# Fitting a nanobody to a Salmonella LuxR-type domain

How do you cover a greasy patch of protein without stranding the polar groups around it? This site on an HTH luxR-type domain-containing protein from Salmonella enterica mixes hydrophobic helix faces with lysines and an N-terminal loop. A binder has to bury the nonpolar surface while offering partners to any charges and backbone groups it takes away from water.

Target sequence: MNNLAEISSLTPSEKQVLIDLAKGESVQAVANRTGKSIKTISTQKRMAYKKIGVNNDILFIYLLFGI

Starting nanobody: QVQLVESGGGLVQPGGSLRLSCAASGFTSSIDLMYWVRQAPGKGPEWLSHMDLKTGSAKYTDSVKGRFTISRDNAKNTLYLQMNSLKPDDTAVYYCVALQFSDALSTYWGQGTQVTVSS

The predicted pose of the binder on its target:
């Protein structure tokens, strides 16, 4: 079991962006599917990444799977 | 306590089929995503498929698309991987992985089930 215990400060929108990225969706794909701007999704991703302590997609995948 | 238990692995000839099961128990909150991941001897993990348990949507990596199907029982808490047209290159330990975004981001791994495709 791996976990990221320090994510209680994420908003519901930030959690959803992380879920979508964990599915392999790009920021553009999420924006298109949800009807939100690329800027909105990108900002939510950046805020979520800061809160979980990563600064790029590769580190996010490593964090998710305990690498 | 939280548990994922894979089953259904075994020895099968090339061209054969197997159905893997992943029984999930002890989860107090809903699971967001479930994955099938395999690891062949001497290789790193390969993500094969996932299902978004909220929407029921599924995706597959190119190497298994058209041959493998991820599904879930309507009674729930069991994820399946139907594997058809098996090849020797599919030989690996197959893992079920659950991702949960509650008050924490949590990732749970099963212990795996061995699939061997050989004549």

All structures and binding changes here are computed predictions, not laboratory measurements. Numbering runs sequentially along each chain, not by an antibody scheme, and residues belong to the nanobody unless marked as the target's. Each trial mutates the current lead, initially the starting design, and is compared with it.

## Trial 1: D52->L and V97->Q

Q: D52 in CDR2 forms a salt bridge with target K23, and V97 in CDR3 rests against target F65. What if the first turns hydrophobic and the second polar?

A: Predicted binding is sharply reduced, and the pair is dropped. No reliable pose emerges. Losing a charge pair and putting an amide against an aromatic ring could both be costly, but their effects cannot be separated.

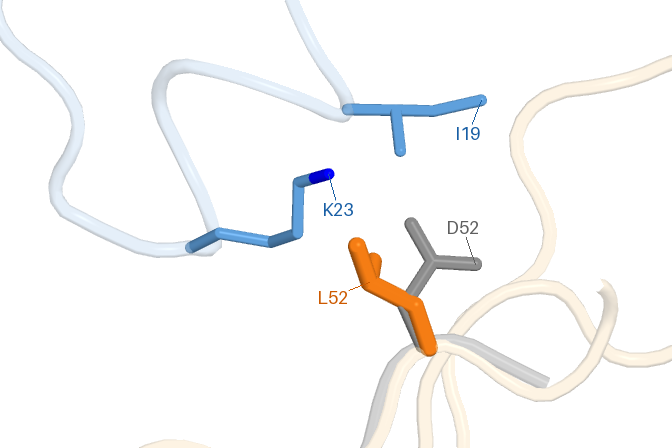
D52->L overlaid on the earlier pose near target I19 and K23, with the old side chain gray, the new one orange and target residues blue. The close-ups each come from a single predicted structure, whose polar contacts are dashed; some don't hold up in repeat predictions, and the text doesn't count them.

## Trial 2: Y35->L and L105->I

Q: Y35 hydrogen-bonds to the backbone of target A22 and touches target F65. In CDR3, L105 lies against target L4, I7 and L64, pairing backbones with the first. How do leucine and isoleucine compare?

A: This variant is expected to be a weaker binder and is set aside. Its placement is uncertain. Leucine lacks tyrosine's hydroxyl, and isoleucine branches closer to the backbone, so either may disturb the fit.

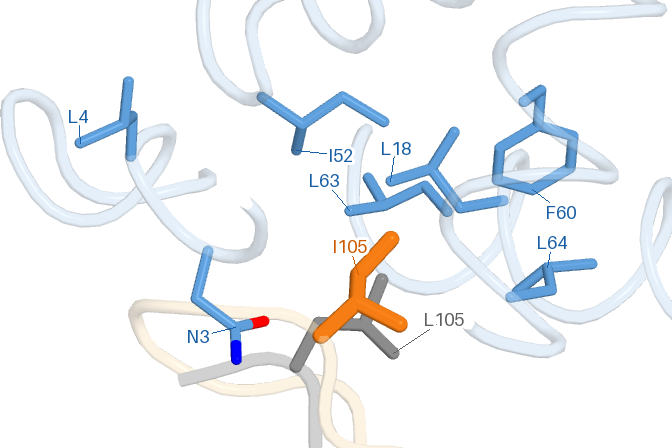
L105->I among target residues including L4, L63 and L64.

## Trial 3: L99->F

Q: L99 in CDR3 meets target L64. What does an aromatic ring do here?

A: The calculation disfavors it, so leucine stays. Without a dependable pose the cause is unclear, though phenylalanine may fit this spot less comfortably.

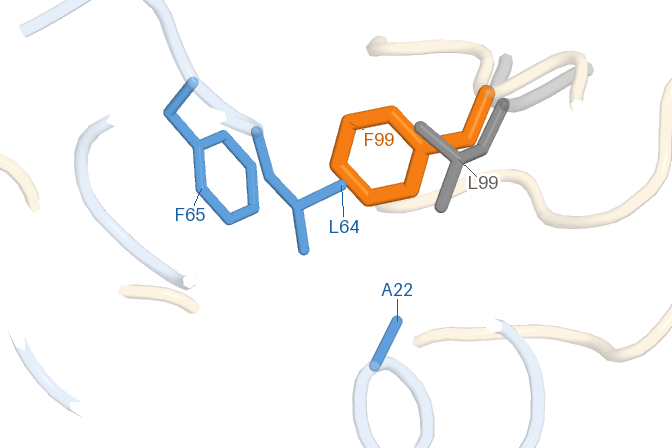
L99->F beside target A22, L64 and F65.

## Trial 4: D32->A and L33->Y

Q: Both CDR1 residues touch target I19, and L33 also reaches target A22 and K23. What if one shrinks while the other grows?

A: The pair is predicted to diminish binding greatly and is discarded. The complex cannot be placed with confidence. Tyrosine may crowd the helix, or the aspartate may be missed.

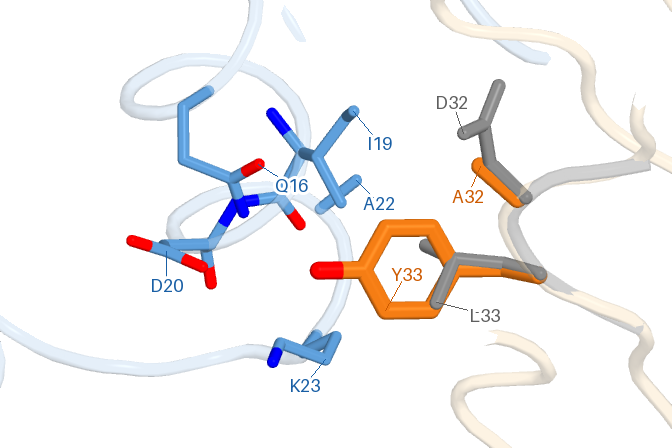
D32->A and L33->Y overlaid on the earlier pose near target I19, A22 and K23.

## Trial 5: K54->A

Q: K54 in CDR2 only grazes target Q16. Does trimming it matter?

A: Predicted binding is essentially unchanged, and the current lead stands. Alanine makes no lasting contact, and the lysine probably contributes little.

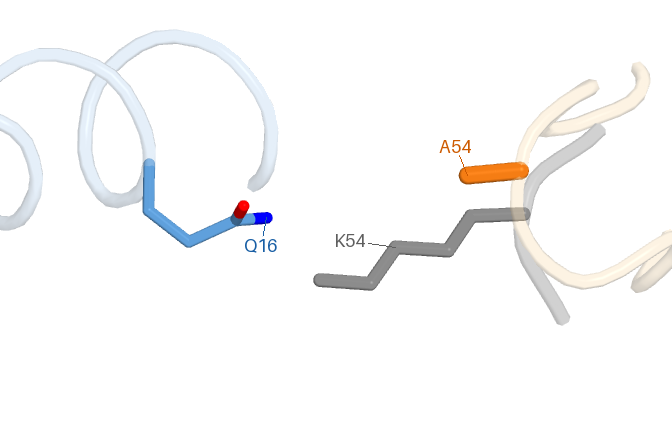
K54->A near target Q16.

## Trial 6: L99->Y and S106->W

Q: L99 leans on target L64, while S106, also in CDR3, brushes target N2 and N3. How do two aromatics fare?

A: The calculation shows no real preference, and neither is kept. Y99 touches target L64 and hydrogen-bonds to its backbone, while W106 finds no stable partner. The pose shifts: F101 reaches target F60, but L33, V97 and L105 lose their packing against target I19, F65 and L4, respectively. Gains may offset losses, and the hydroxyl could explain why this variant fares better than L99->F.

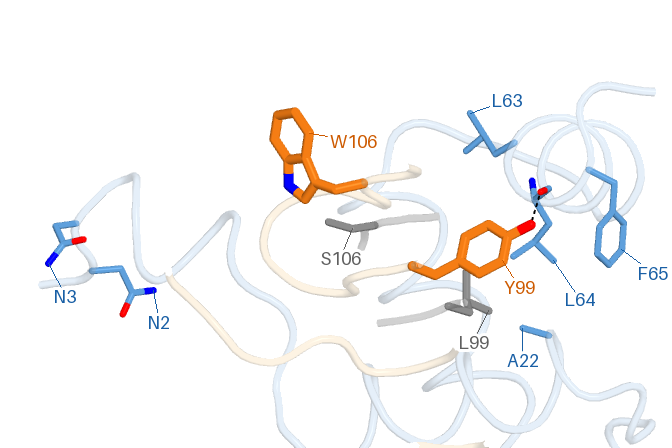
L99->Y and S106->W with target N2, N3, L64 and F65.

## Trial 7: L33->R

Q: L33 sits against target I19, A22 and K23. What happens with a long, charged side chain?

A: The result is expected to be a much weaker binder, so L33 remains. There is no trustworthy pose, but a positive charge plausibly clashes with a nonpolar patch beside a lysine.

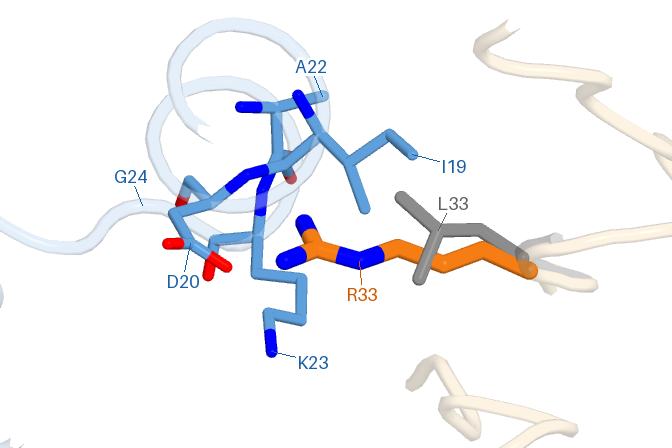
L33->R overlaid on the earlier pose near target I19, A22 and K23.

## Trial 8: S106->R

Q: S106 makes only glancing contact with target N2 and N3. What does arginine do in its place?

A: Predicted binding is improved, and this becomes the current lead. R106 lies against target L4, and T107 gains a backbone hydrogen bond with target N3, although L33 and L105 stop packing against target I19 and L4, respectively. Arginine's long hydrocarbon stem probably reaches surface that serine cannot.

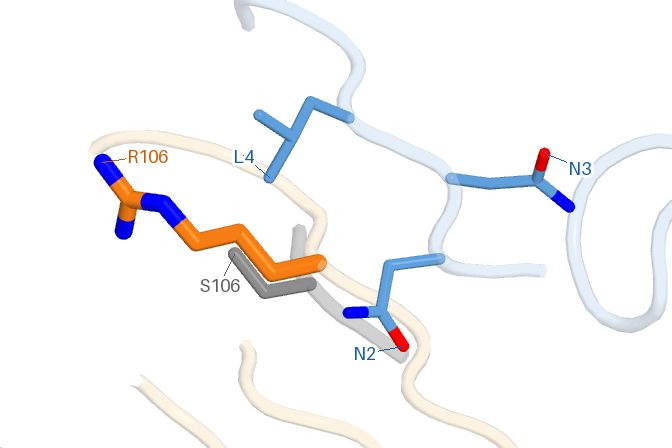
S106->R beside target N2, N3 and L4.

## Trial 9: V97->W and R106->F

Q: V97 touches target F65, and R106 touches target L4. How do large rings suit these hydrophobic partners?

A: Together they are expected to hurt badly, and both are dropped. No convincing pose results. Tryptophan may be too bulky for valine's space, but this trial does not isolate it.

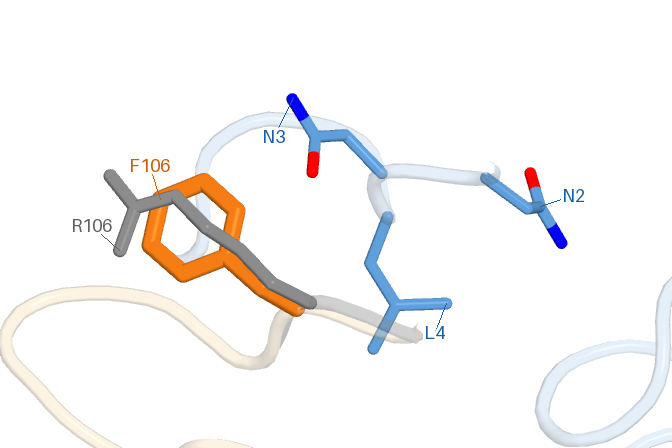
R106->F near target N2, N3 and L4.

## Trial 10: R106->Y

Q: What if tyrosine replaces the arginine lying against target L4?

A: Predicted binding holds about level, so R106 stays. Tyrosine covers the same leucine, and L33 regains target I19. This suggests that position 106 does not need a positive charge.

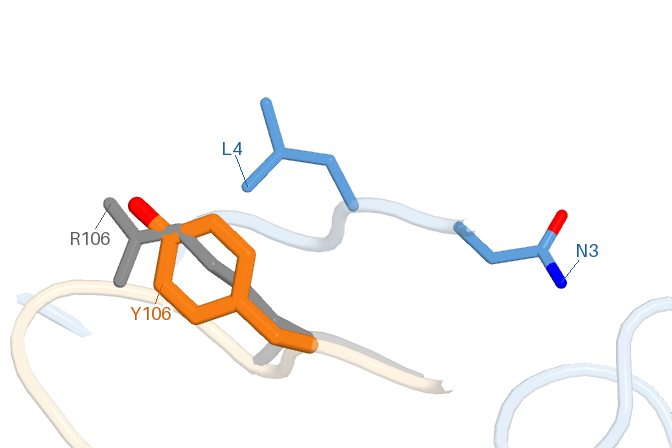
R106->Y beside target N3 and L4.

## Trial 11: S102->G and A104->T

Q: In CDR3, S102 makes a backbone hydrogen bond to target K15, and A104 skims target A5 and I7. What follows from removing one side chain and enlarging the other?

A: The pair is predicted to boost binding and joins the current lead. G102 keeps the backbone bond, and T104 hydrogen-bonds to target E6. L33 recovers target I19, while T107 loses its bond with target N3. The new polar contact or glycine's flexibility could be responsible.

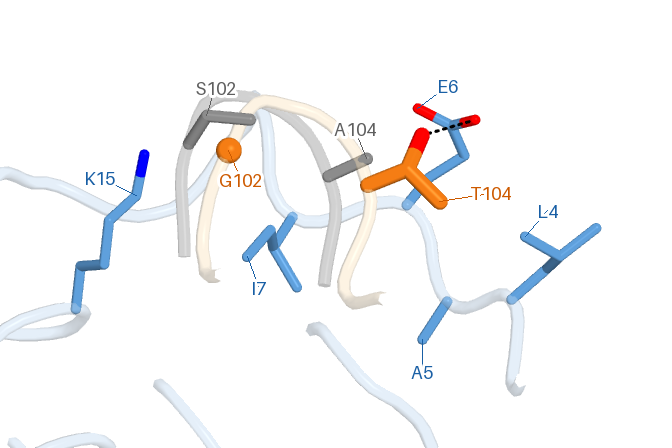
S102->G and A104->T with target A5, E6, I7 and K15.

## Trial 12: T28->I and A58->T

Q: Neither T28 in CDR1 nor A58 in CDR2 consistently touches the target. Does changing them register?

A: The calculation favors the pair, and both enter the current lead. Neither new residue makes steady contact, though D32 picks up packing against target I19, as in the starting design. The contacts offer no clear explanation for the gain.

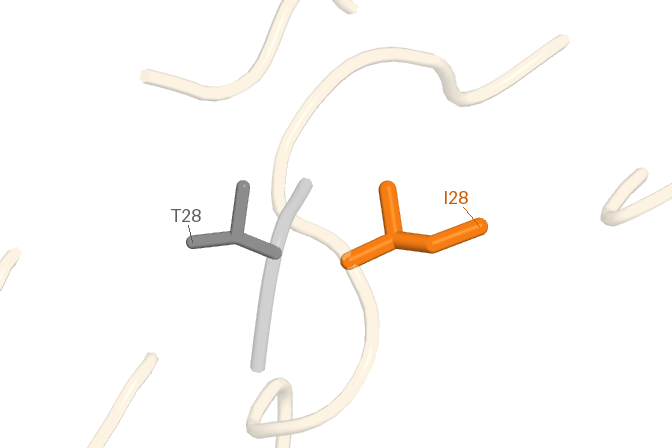
T28->I, with the old binder overlaid on the new pose and no target residue close enough to draw.

## Trial 13: L33->R and T107->V

Q: L33 covers target I19, A22 and K23, while T107 in CDR3 touches target L64 and hydrogen-bonds to its backbone. What do arginine and valine do together?

A: Predicted binding falls steeply, and neither is kept. The pose is unresolved. Valine lacks threonine's hydroxyl, but L33->R alone is strongly disfavored in trial 7 and could account for the drop.

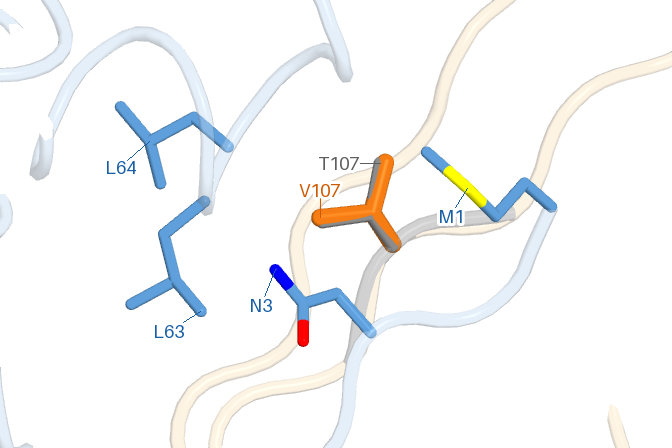
T107->V overlaid on the earlier pose near target N3, L63 and L64.

## Trial 14: D32->Y

Q: D32 rests on target I19. How does tyrosine compare beside this hydrophobic neighbor?

A: It is strongly disfavored by the calculation, and aspartate stays. Y32 touches target K15 and I19 and hydrogen-bonds to that lysine, while D103 loses its packing against target S8. These contacts do not explain so large a drop, though losing a negative charge near the target's lysines may contribute.

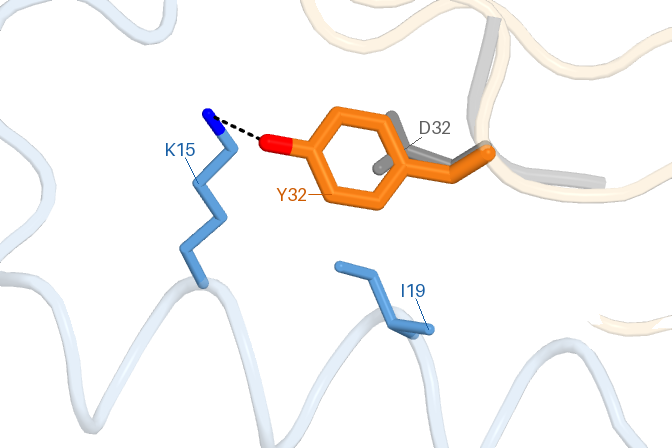
D32->Y beside target K15 and I19.

## Trial 15: H50->Y and T104->L

Q: In the current lead, H50 in CDR2 lies against target K23, and T104 against target L4. What do larger side chains bring?

A: The variant is expected to be a far weaker binder and is left behind. Y50 still meets target K23, and L104 touches target L4 and E6, so the contacts leave the loss unexplained.

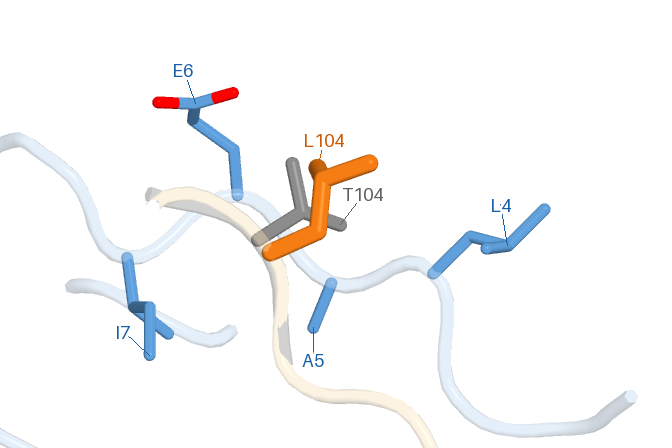
T104->L with target L4, A5, E6 and I7.

## Trial 16: Y35->G and D103->S

Q: Y35 bridges target A22 and F65. In CDR3, D103 pairs backbones with target I7 and S8 and rests against the latter. What if both get smaller?

A: The mutations are expected to hurt and are not kept. G35 loses steady contact, and S103 merely brushes target A5. In a shifted pose, D32 forms a salt bridge with target K23 and V37 reaches target I67, but D32 and L33 leave target I19, and H50 leaves target K23. Removing one or both anchors probably lets the nanobody slide.

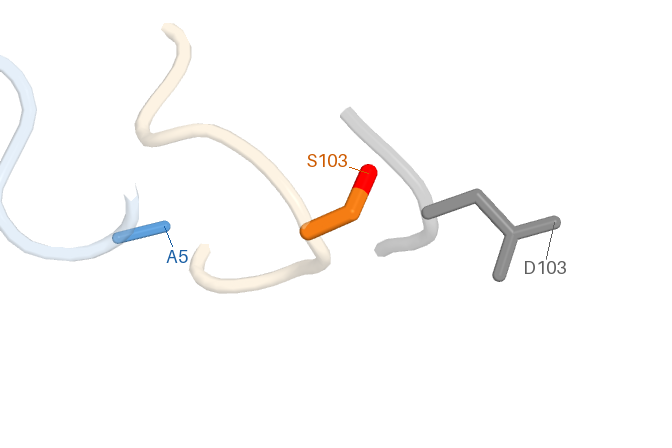
D103->S near target A5, with the old binder overlaid on the new pose.

## Trial 17: R106->L

Q: R106 still lies against target L4. How does a purely aliphatic side chain compare?

A: Predicted binding is about unchanged, and arginine is retained. L106 keeps the contact, W109 gains target I67, and D32 loses target I19. Reaching the target's leucine again seems to matter more than charge.

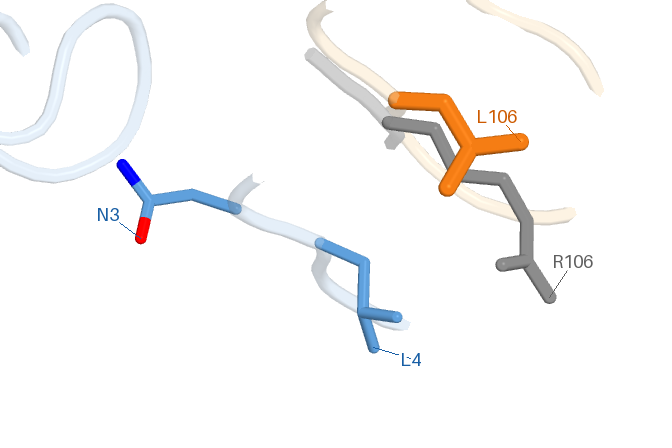
R106->L beside target N3 and L4.

## The resulting design

The best design comes from trial 12 and carries T28->I, A58->T, S102->G, A104->T and S106->R. It is expected to be a much stronger binder than the start, with moderate confidence in its modelled interface.

Final sequence: QVQLVESGGGLVQPGGSLRLSCAASGFISSIDLMYWVRQAPGKGPEWLSHMDLKTGSTKYTDSVKGRFTISRDNAKNTLYLQMNSLKPDDTAVYYCVALQFGDTLRTYWGQGTQVTVSS

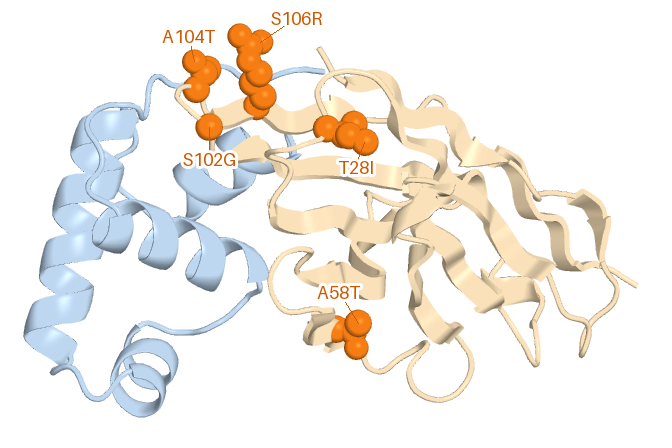
The final complex, with the target pale blue, the binder pale orange and side chains that differ from the start as orange spheres.

## What this target wants

The predictions favor a hydrophobic center: L33 against target I19, A22 and K23, F101 against target L18 and I19, L99 and L105 against target L64, and V97 and framework W109 against target F65. Polar partners complete it. Y35 and T107 hydrogen-bond to the target's backbone, and D52 pairs with target K23, which H50 also touches.

Along the target's N-terminal loop, the favored design pairs backbones through D103 and L105, with glycine at 102 and threonine at 104 favored as a pair. Position 106 prefers a side chain that reaches target L4, and arginine, tyrosine and leucine serve about equally. I28 and T58 are favored together for reasons that remain unclear.

The calculations argue against arginine at 33, tyrosine at 32 and phenylalanine at 99. Paired mutations also caution, less directly, against shrinking Y35, removing the charge at 52, enlarging positions 50 and 104 together, or making 97 polar or bulky. Extra contacts alone do not ensure better predicted binding.